The starting design was a 64-residue minibinder against the chemotaxis protein CheY from an unclassified Marinomonas.

Starting binder: QSQEEQEDIEEDRREERMVLDLLRRLLRQFARSRSRSRRRIIRRQIAIVRHQLRIVRRRMRANQ

Target: MSLFGKQINKMNTNLLIIDDDEVLTSTLKRAMERRGLEVSTAMNGDEACLALKEKSFTYATLDLKLEQESGLAILTKLLEIQADLKVVVLTGYASIPTTVEAIKRGAQDYLCKPASGDDIYAALLGNNTEEVSIASKPLSVDRLEWEHIHRVMAENNGNISATARALGMHRRTLQRKLQKHPATH

Co-folded model of the target and the binder:
Amino acid sequence: MSLFGKQINKMNTNLLIIDDDEVLTSTLKRAMERRGLEVSTAMNGDEACLALKEKSFTYATLDLKLEQESGLAILTKLLEIQADLKVVVLTGYASIPTTVEAIKRGAQDYLCKPASGDDIYAALLGNNTEEVSIASKPLSVDRLEWEHIHRVMAENNGNISATARALGMHRRTLQRKLQKHPATH
Amino acid sequence: QSQEEQEDIEEDRREERMVLDLLRRLLRQFARSRSRSRRRIIRRQIAIVRHQLRIVRRRMRANQ
């Protein structure tokens, strides 16, 4: 048996589960171990941060609603310790502000409880692109941009200069984007 | 009509602005990214945020 074979297979795929629900963490740990992940658990932010200081992790799941702490604050702390940590938020508490804030703070994905082991695993691997909230074809960046530009234009009563400022682009850039779809009106 | 209805309207408009502001930021990050893996993550984040936009807009229509 080759020593290089063992070291080549040292790619450590480990998961940190951050949730104060002991039944959930136990169940999820077994599910992820069956899929080949090494799993550690933390019941609060202090435990999670200590775990990250002791070794690096590939993935984490984080519940936003912990008894004594803000999960969003924990998310920020985790990514300050390990910037390449791939965090999936898994929470029974979902709202538009918490979803927006989790993404702004660097969450890779956001799932509502209950979620199956397969859904959680796919989200960790970044394979959730075919899933429920995403069409089977990804939304084109150009189409998404077009819809956003026209909404901001309407909010600014057709004022190109105000729209460009609101979009964070030069007026000339906005004019070029609008000319791709010439107005017939 | 009621103060509660007016507060719901204002909340919906505030949340829509939050979603649109983040969406604009993600679009700029996507355009600037050179890494395939980073682009994949940003594209997923855009999809999540776009889903939130549909939710808030559905709520706004239901209030009319």

All structures and binding outcomes here are computational estimates, and none has been measured.

The binder sat on the target with two helices. On helix 1, E15, M18, L22 and L26 lay along a target helix bearing I96, P97, V100, I103 and K104, while L23 and L27 reached target L144. On helix 2, R40, I41, R44 and Q45 met a more polar region around target A107, Q108, D109, G126 and N128. Further along, I48, Q52 and V56 ran across target I103, T99 and I96. Each variant was made from the best design so far, called the template.

## R25P

Binder R25, on helix 1, sat near another positive charge, target K104. In silico, the R25P variant's affinity was on par with the template's, and the change was not kept. Proline made no lasting contact, and the binder shifted. Relief of charge repulsion may have been offset by proline's cost to a helix.

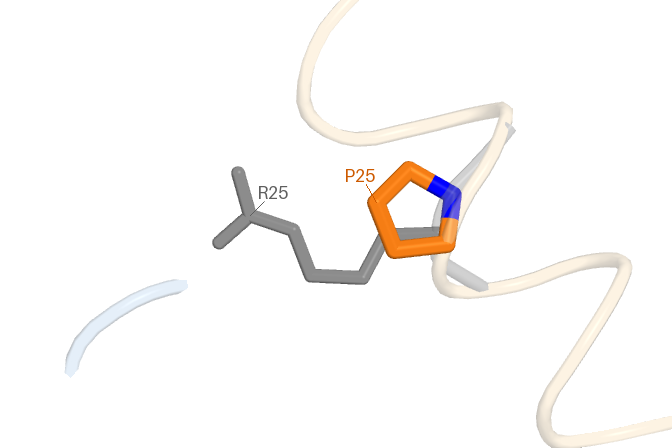
R25P, with the old side chain gray and the new one orange; target residues, blue in these close-ups, are too distant to be drawn here. These views use one predicted model apiece and draw its polar contacts as dashes; some don't hold up in repeat predictions, and the text doesn't count them.

## R44N

Consider R44N, which replaced a helix 2 arginine that lay against target D109, N128 and I134 and formed a salt bridge with D109. Predicted affinity fell far below the template's. The variant could not be placed reliably on the target. Asparagine is short and neutral, so it probably lacked both the reach and the charge to pair with D109.

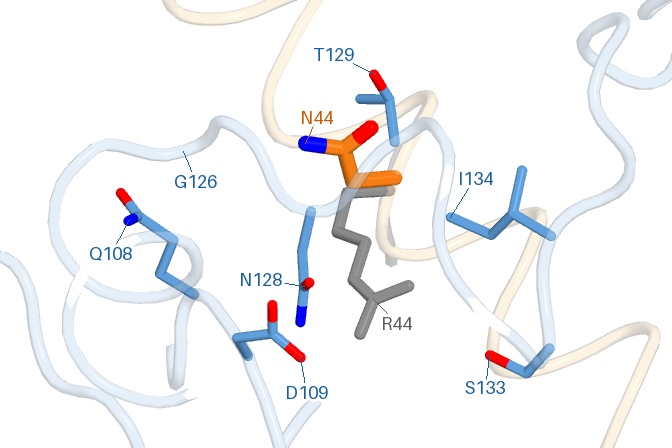
R44N laid onto the template's pose, with target residues including D109, N128 and I134.

## L20R

Binder L20, on helix 1, had no consistent contact with the target. Modelled engagement by the L20R variant waned sharply. The binder moved, but arginine found no partner either, so the contacts do not explain the loss. One possibility is that leucine helped support the binder's own fold.

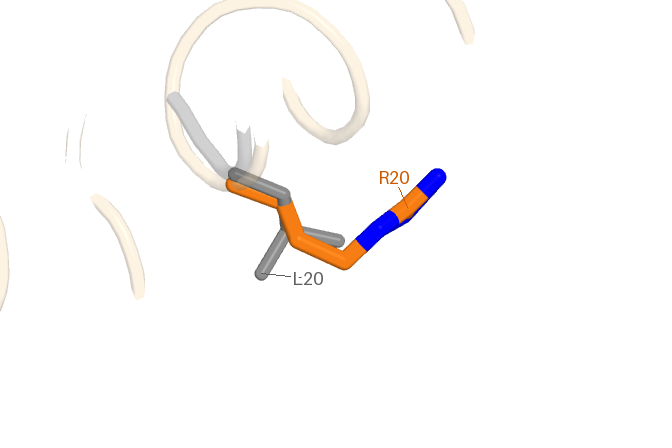
L20R, with no target residue near enough to be drawn.

## L22F

L22F enlarged a helix 1 side chain that nestled among target V100, I103 and K104. The variant was predicted to bind far more loosely than the template, and no dependable binding position emerged. A rigid aromatic ring may have been too bulky for a spot that accommodated leucine, even though both are hydrophobic.

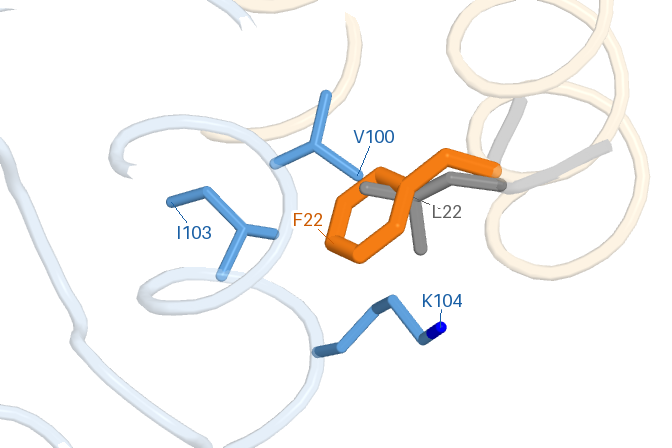
L22F laid onto the template's pose, beside target V100, I103 and K104.

## Q45L

Binder Q45, on helix 2, leaned on target I103 and hydrogen-bonded to the backbone of A107. Following Q45L, computed affinity decreased greatly against the template, and the binder's placement became uncertain. Leucine's side chain cannot form hydrogen bonds, so it would probably have covered a polar backbone group without satisfying it.

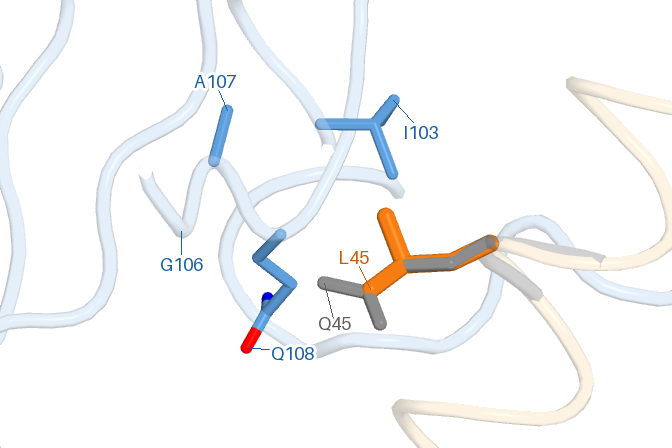
Q45L laid onto the template's pose, with target I103, G106, A107 and Q108.

## I41K

Binder I41, on helix 2, rested against target Q108. Predicted affinity after I41K stood far below that of the template. Lysine only grazed target G106, the binder shifted, and its R44 no longer packed against target D109. A flexible, charged side chain seemed a poor substitute for a compact one that may have helped position R44.

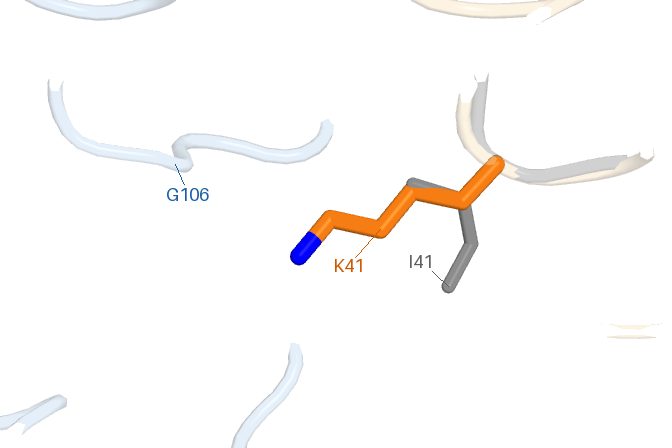
I41K, shown with target G106.

## R40E

R40E reversed the charge of a helix 2 residue that hydrogen-bonded to the backbone of target G126. In silico, affinity declined steeply relative to the template, which was still the starting design. No trustworthy arrangement of the complex emerged. Glutamate may have been repelled by backbone carbonyls and by the acidic E130 and E131 in the same target loop.

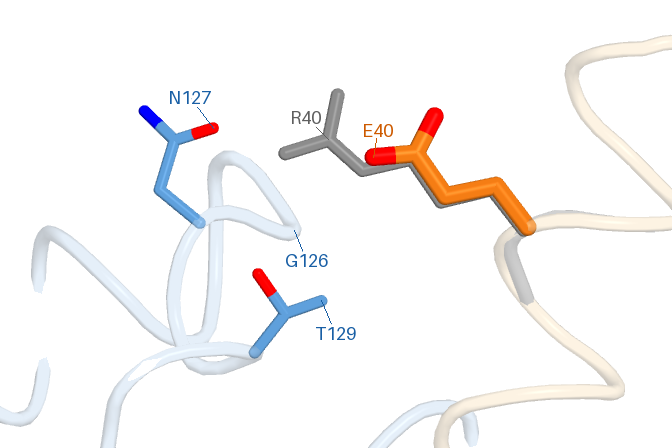
R40E laid onto the template's pose, with target G126, N127 and T129.

## Q52L

Next came Q52L, at a helix 2 glutamine that touched target I96 and T99. Predicted affinity was raised, and this variant became the template. Leucine kept both neighbours and added target I134, probably suiting this largely nonpolar patch better than an amide had.

The binder also resettled. Its R44 gained a hydrogen bond to the backbone of target E130, its I48 reached target V132 and its I55 met target I134, while its V56 left target I96.

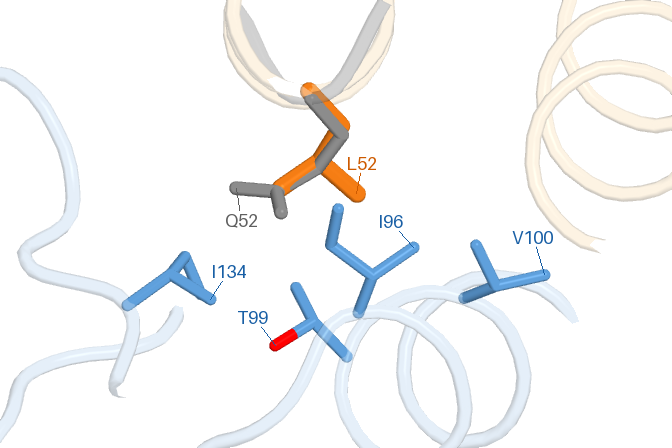
Q52L among target I96, T99, V100 and I134.

## R44I

In the new template, binder R44 touched target N128, paired with D109 and bonded to the E130 backbone. Predicted engagement by the R44I variant weakened drastically, and its position on the target was unresolved. With a polar and a hydrophobic replacement both faring badly, arginine's length and positive charge looked like the properties that mattered.

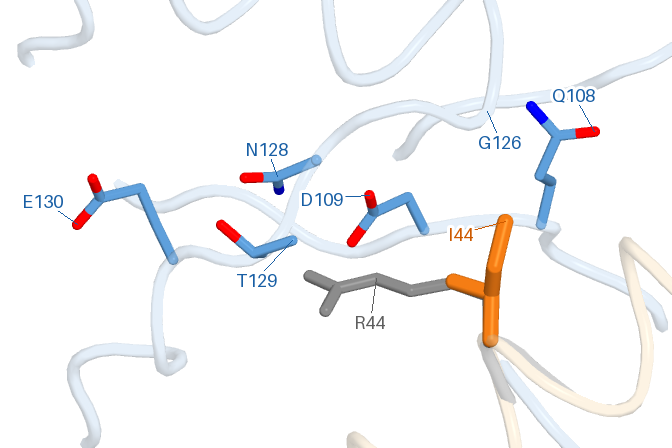
R44I laid onto the template's pose, with target residues including D109, N128 and E130.

## Q45G

Q45G removed the binder side chain that linked target I103 and the A107 backbone. The variant was expected to bind much more loosely than the template. It adopted a different pose, in which the glycine backbone hydrogen-bonded to target Y110. Losing both the packing and the original bond probably unseated helix 2, which glycine may also have made less stable.

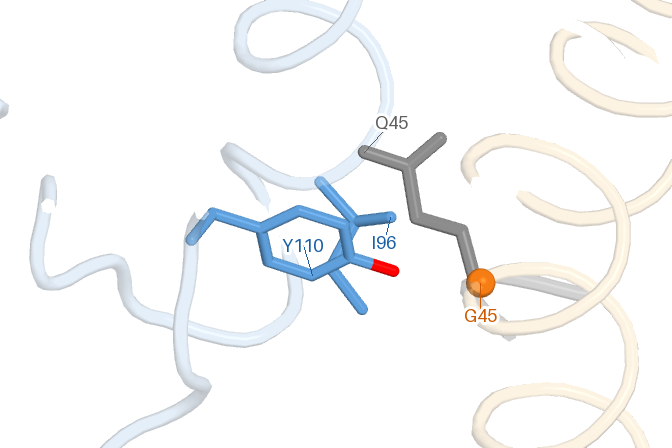
Q45G, shown with target I96 and Y110.

## Q45H

Q45H put an imidazole ring in place of the same glutamine, next to target I103 and A107. With the template as reference, computed affinity increased, and Q45H+Q52L was carried forward. Histidine retained the I103 contact and the A107 hydrogen bond, and it both lay against target Q108 and bonded to its backbone. Unlike leucine or glycine, it offered polar atoms together with a flat packing surface, which likely explains the gain.

As the pose adjusted, binder R44 traded the backbone of target E130 for that of E131. Binder L26 lost target I103, and binder I55 lost target I134.

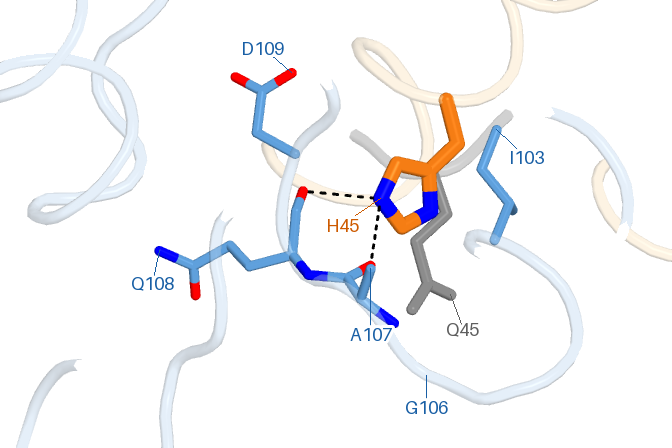
Q45H with target residues including I103, A107 and Q108.

## I46M

Binder I46, on helix 2, made no persistent contact with the target. Modelled affinity after I46M stood level with that of the template, which was retained. Methionine did not engage the target either, suggesting that this position lay outside the interface and tolerated a hydrophobic swap.

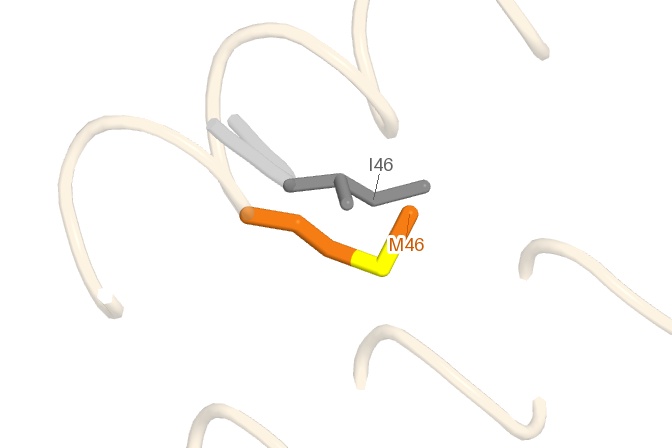
I46M, with no target residue within drawing distance.

## I55V

I55V trimmed a helix 2 side chain that now rested on target S136. In silico, affinity roughly matched the template's, and the change was not adopted. The binder shifted, leaving valine just brushing target I96. The S136 contact therefore seemed to contribute little.

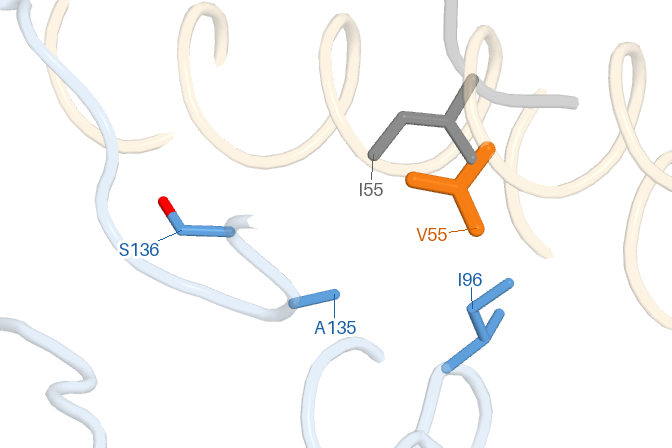
I55V near target I96, A135 and S136.

## H51Y

Consider H51Y, at a helix 2 histidine lying against target V132. Predicted affinity was neither clearly raised nor lowered, so the template stayed. Tyrosine kept the V132 contact, and the pose shifted. Binder E4 and D8 met target R172, with D8 forming a salt bridge, and binder D12 hydrogen-bonded to target H170. These additions brought no evident benefit, perhaps because exposed polar pairs compete with water.

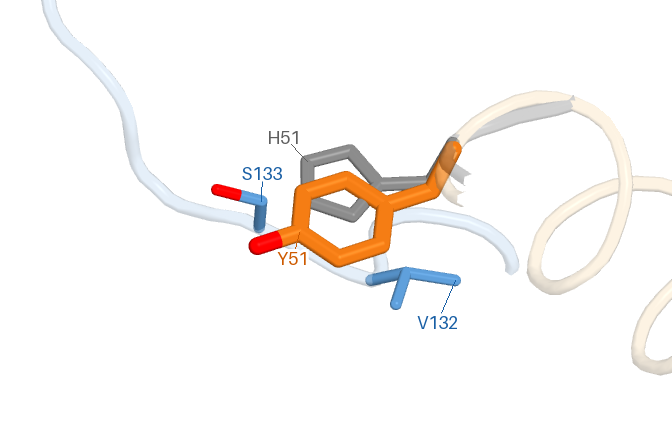
H51Y beside target V132 and S133.

## I41Y

Binder I41 by now touched both Q108 and G126 of the target. Modelled engagement by the I41Y variant waned relative to the template. Tyrosine stayed on Q108 and bonded to the backbone of target A107, but the binder moved. Its H45 lost packing against Q108, its H51 left target V132, and its R44 switched from the target's E131 backbone to E130. As with lysine, replacing isoleucine appeared to disturb neighbouring contacts.

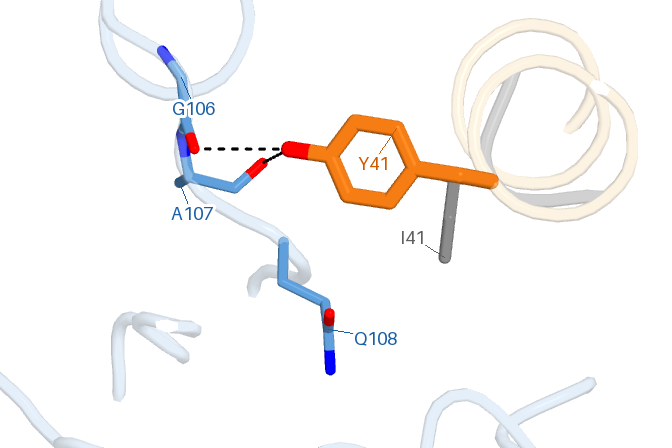
I41Y with target G106, A107 and Q108.

## R40L

R40L replaced the binder arginine that bonded to the backbone of target G126. The variant was predicted to bind about as tightly as the template and was not kept. Leucine only skimmed target G126 and N127, and in the shifted pose binder R44 bonded to the target backbone at E130 instead of E131. The G126 bond thus seemed dispensable. The earlier R40E loss more likely reflected the negative charge, although that variant came from a different template.

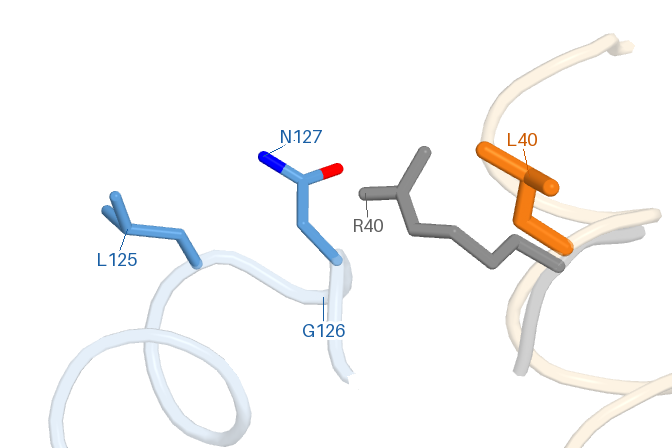
R40L beside target L125, G126 and N127.

## The resulting design

The best design overall was Q45H+Q52L. It was predicted to bind far better than the starting design, and its interface was modelled with confidence.

Final binder: QSQEEQEDIEEDRREERMVLDLLRRLLRQFARSRSRSRRRIIRRHIAIVRHLLRIVRRRMRANQ

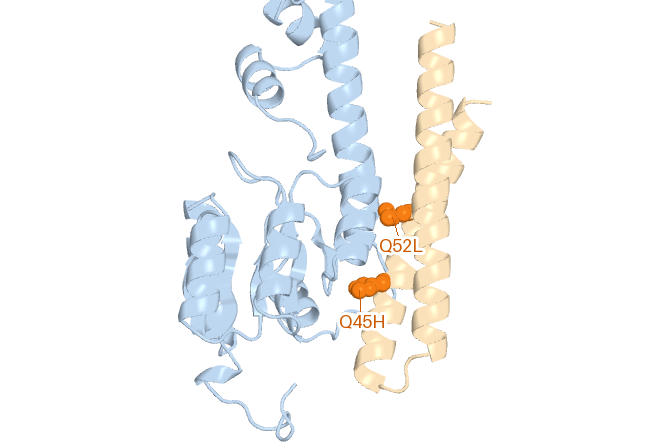
The whole final complex, with the target pale blue, the binder pale orange and the side chains changed by Q45H+Q52L as orange spheres.

## What the target wanted

The predictions favored aliphatic side chains against the target helix carrying I96, T99, V100 and I103. Binder M18, L22, I48 and L52 covered this face, although M18 and I48 were never varied. Leucine did better than glutamine at position 52 and far better than phenylalanine at position 22.

Beside that face, they favored specific polar chemistry. Binder position 44 called for arginine, which reached target D109 and the backbone of the nearby loop. Position 45 called for a side chain able both to lie against target I103 and to hydrogen-bond to the backbone around A107, with histidine the best of those tried. Position 41 did best with a compact isoleucine against target Q108.

Binder positions 25, 46, 51 and 55 accepted the changes tried without predicted gain, as did position 40 with leucine. The predictions argued against a negative charge at 40, lysine or tyrosine at 41, shorter neutral residues at 44, leucine or glycine at 45, added bulk at 22, and arginine at 20, even though that position had no steady hold on the target.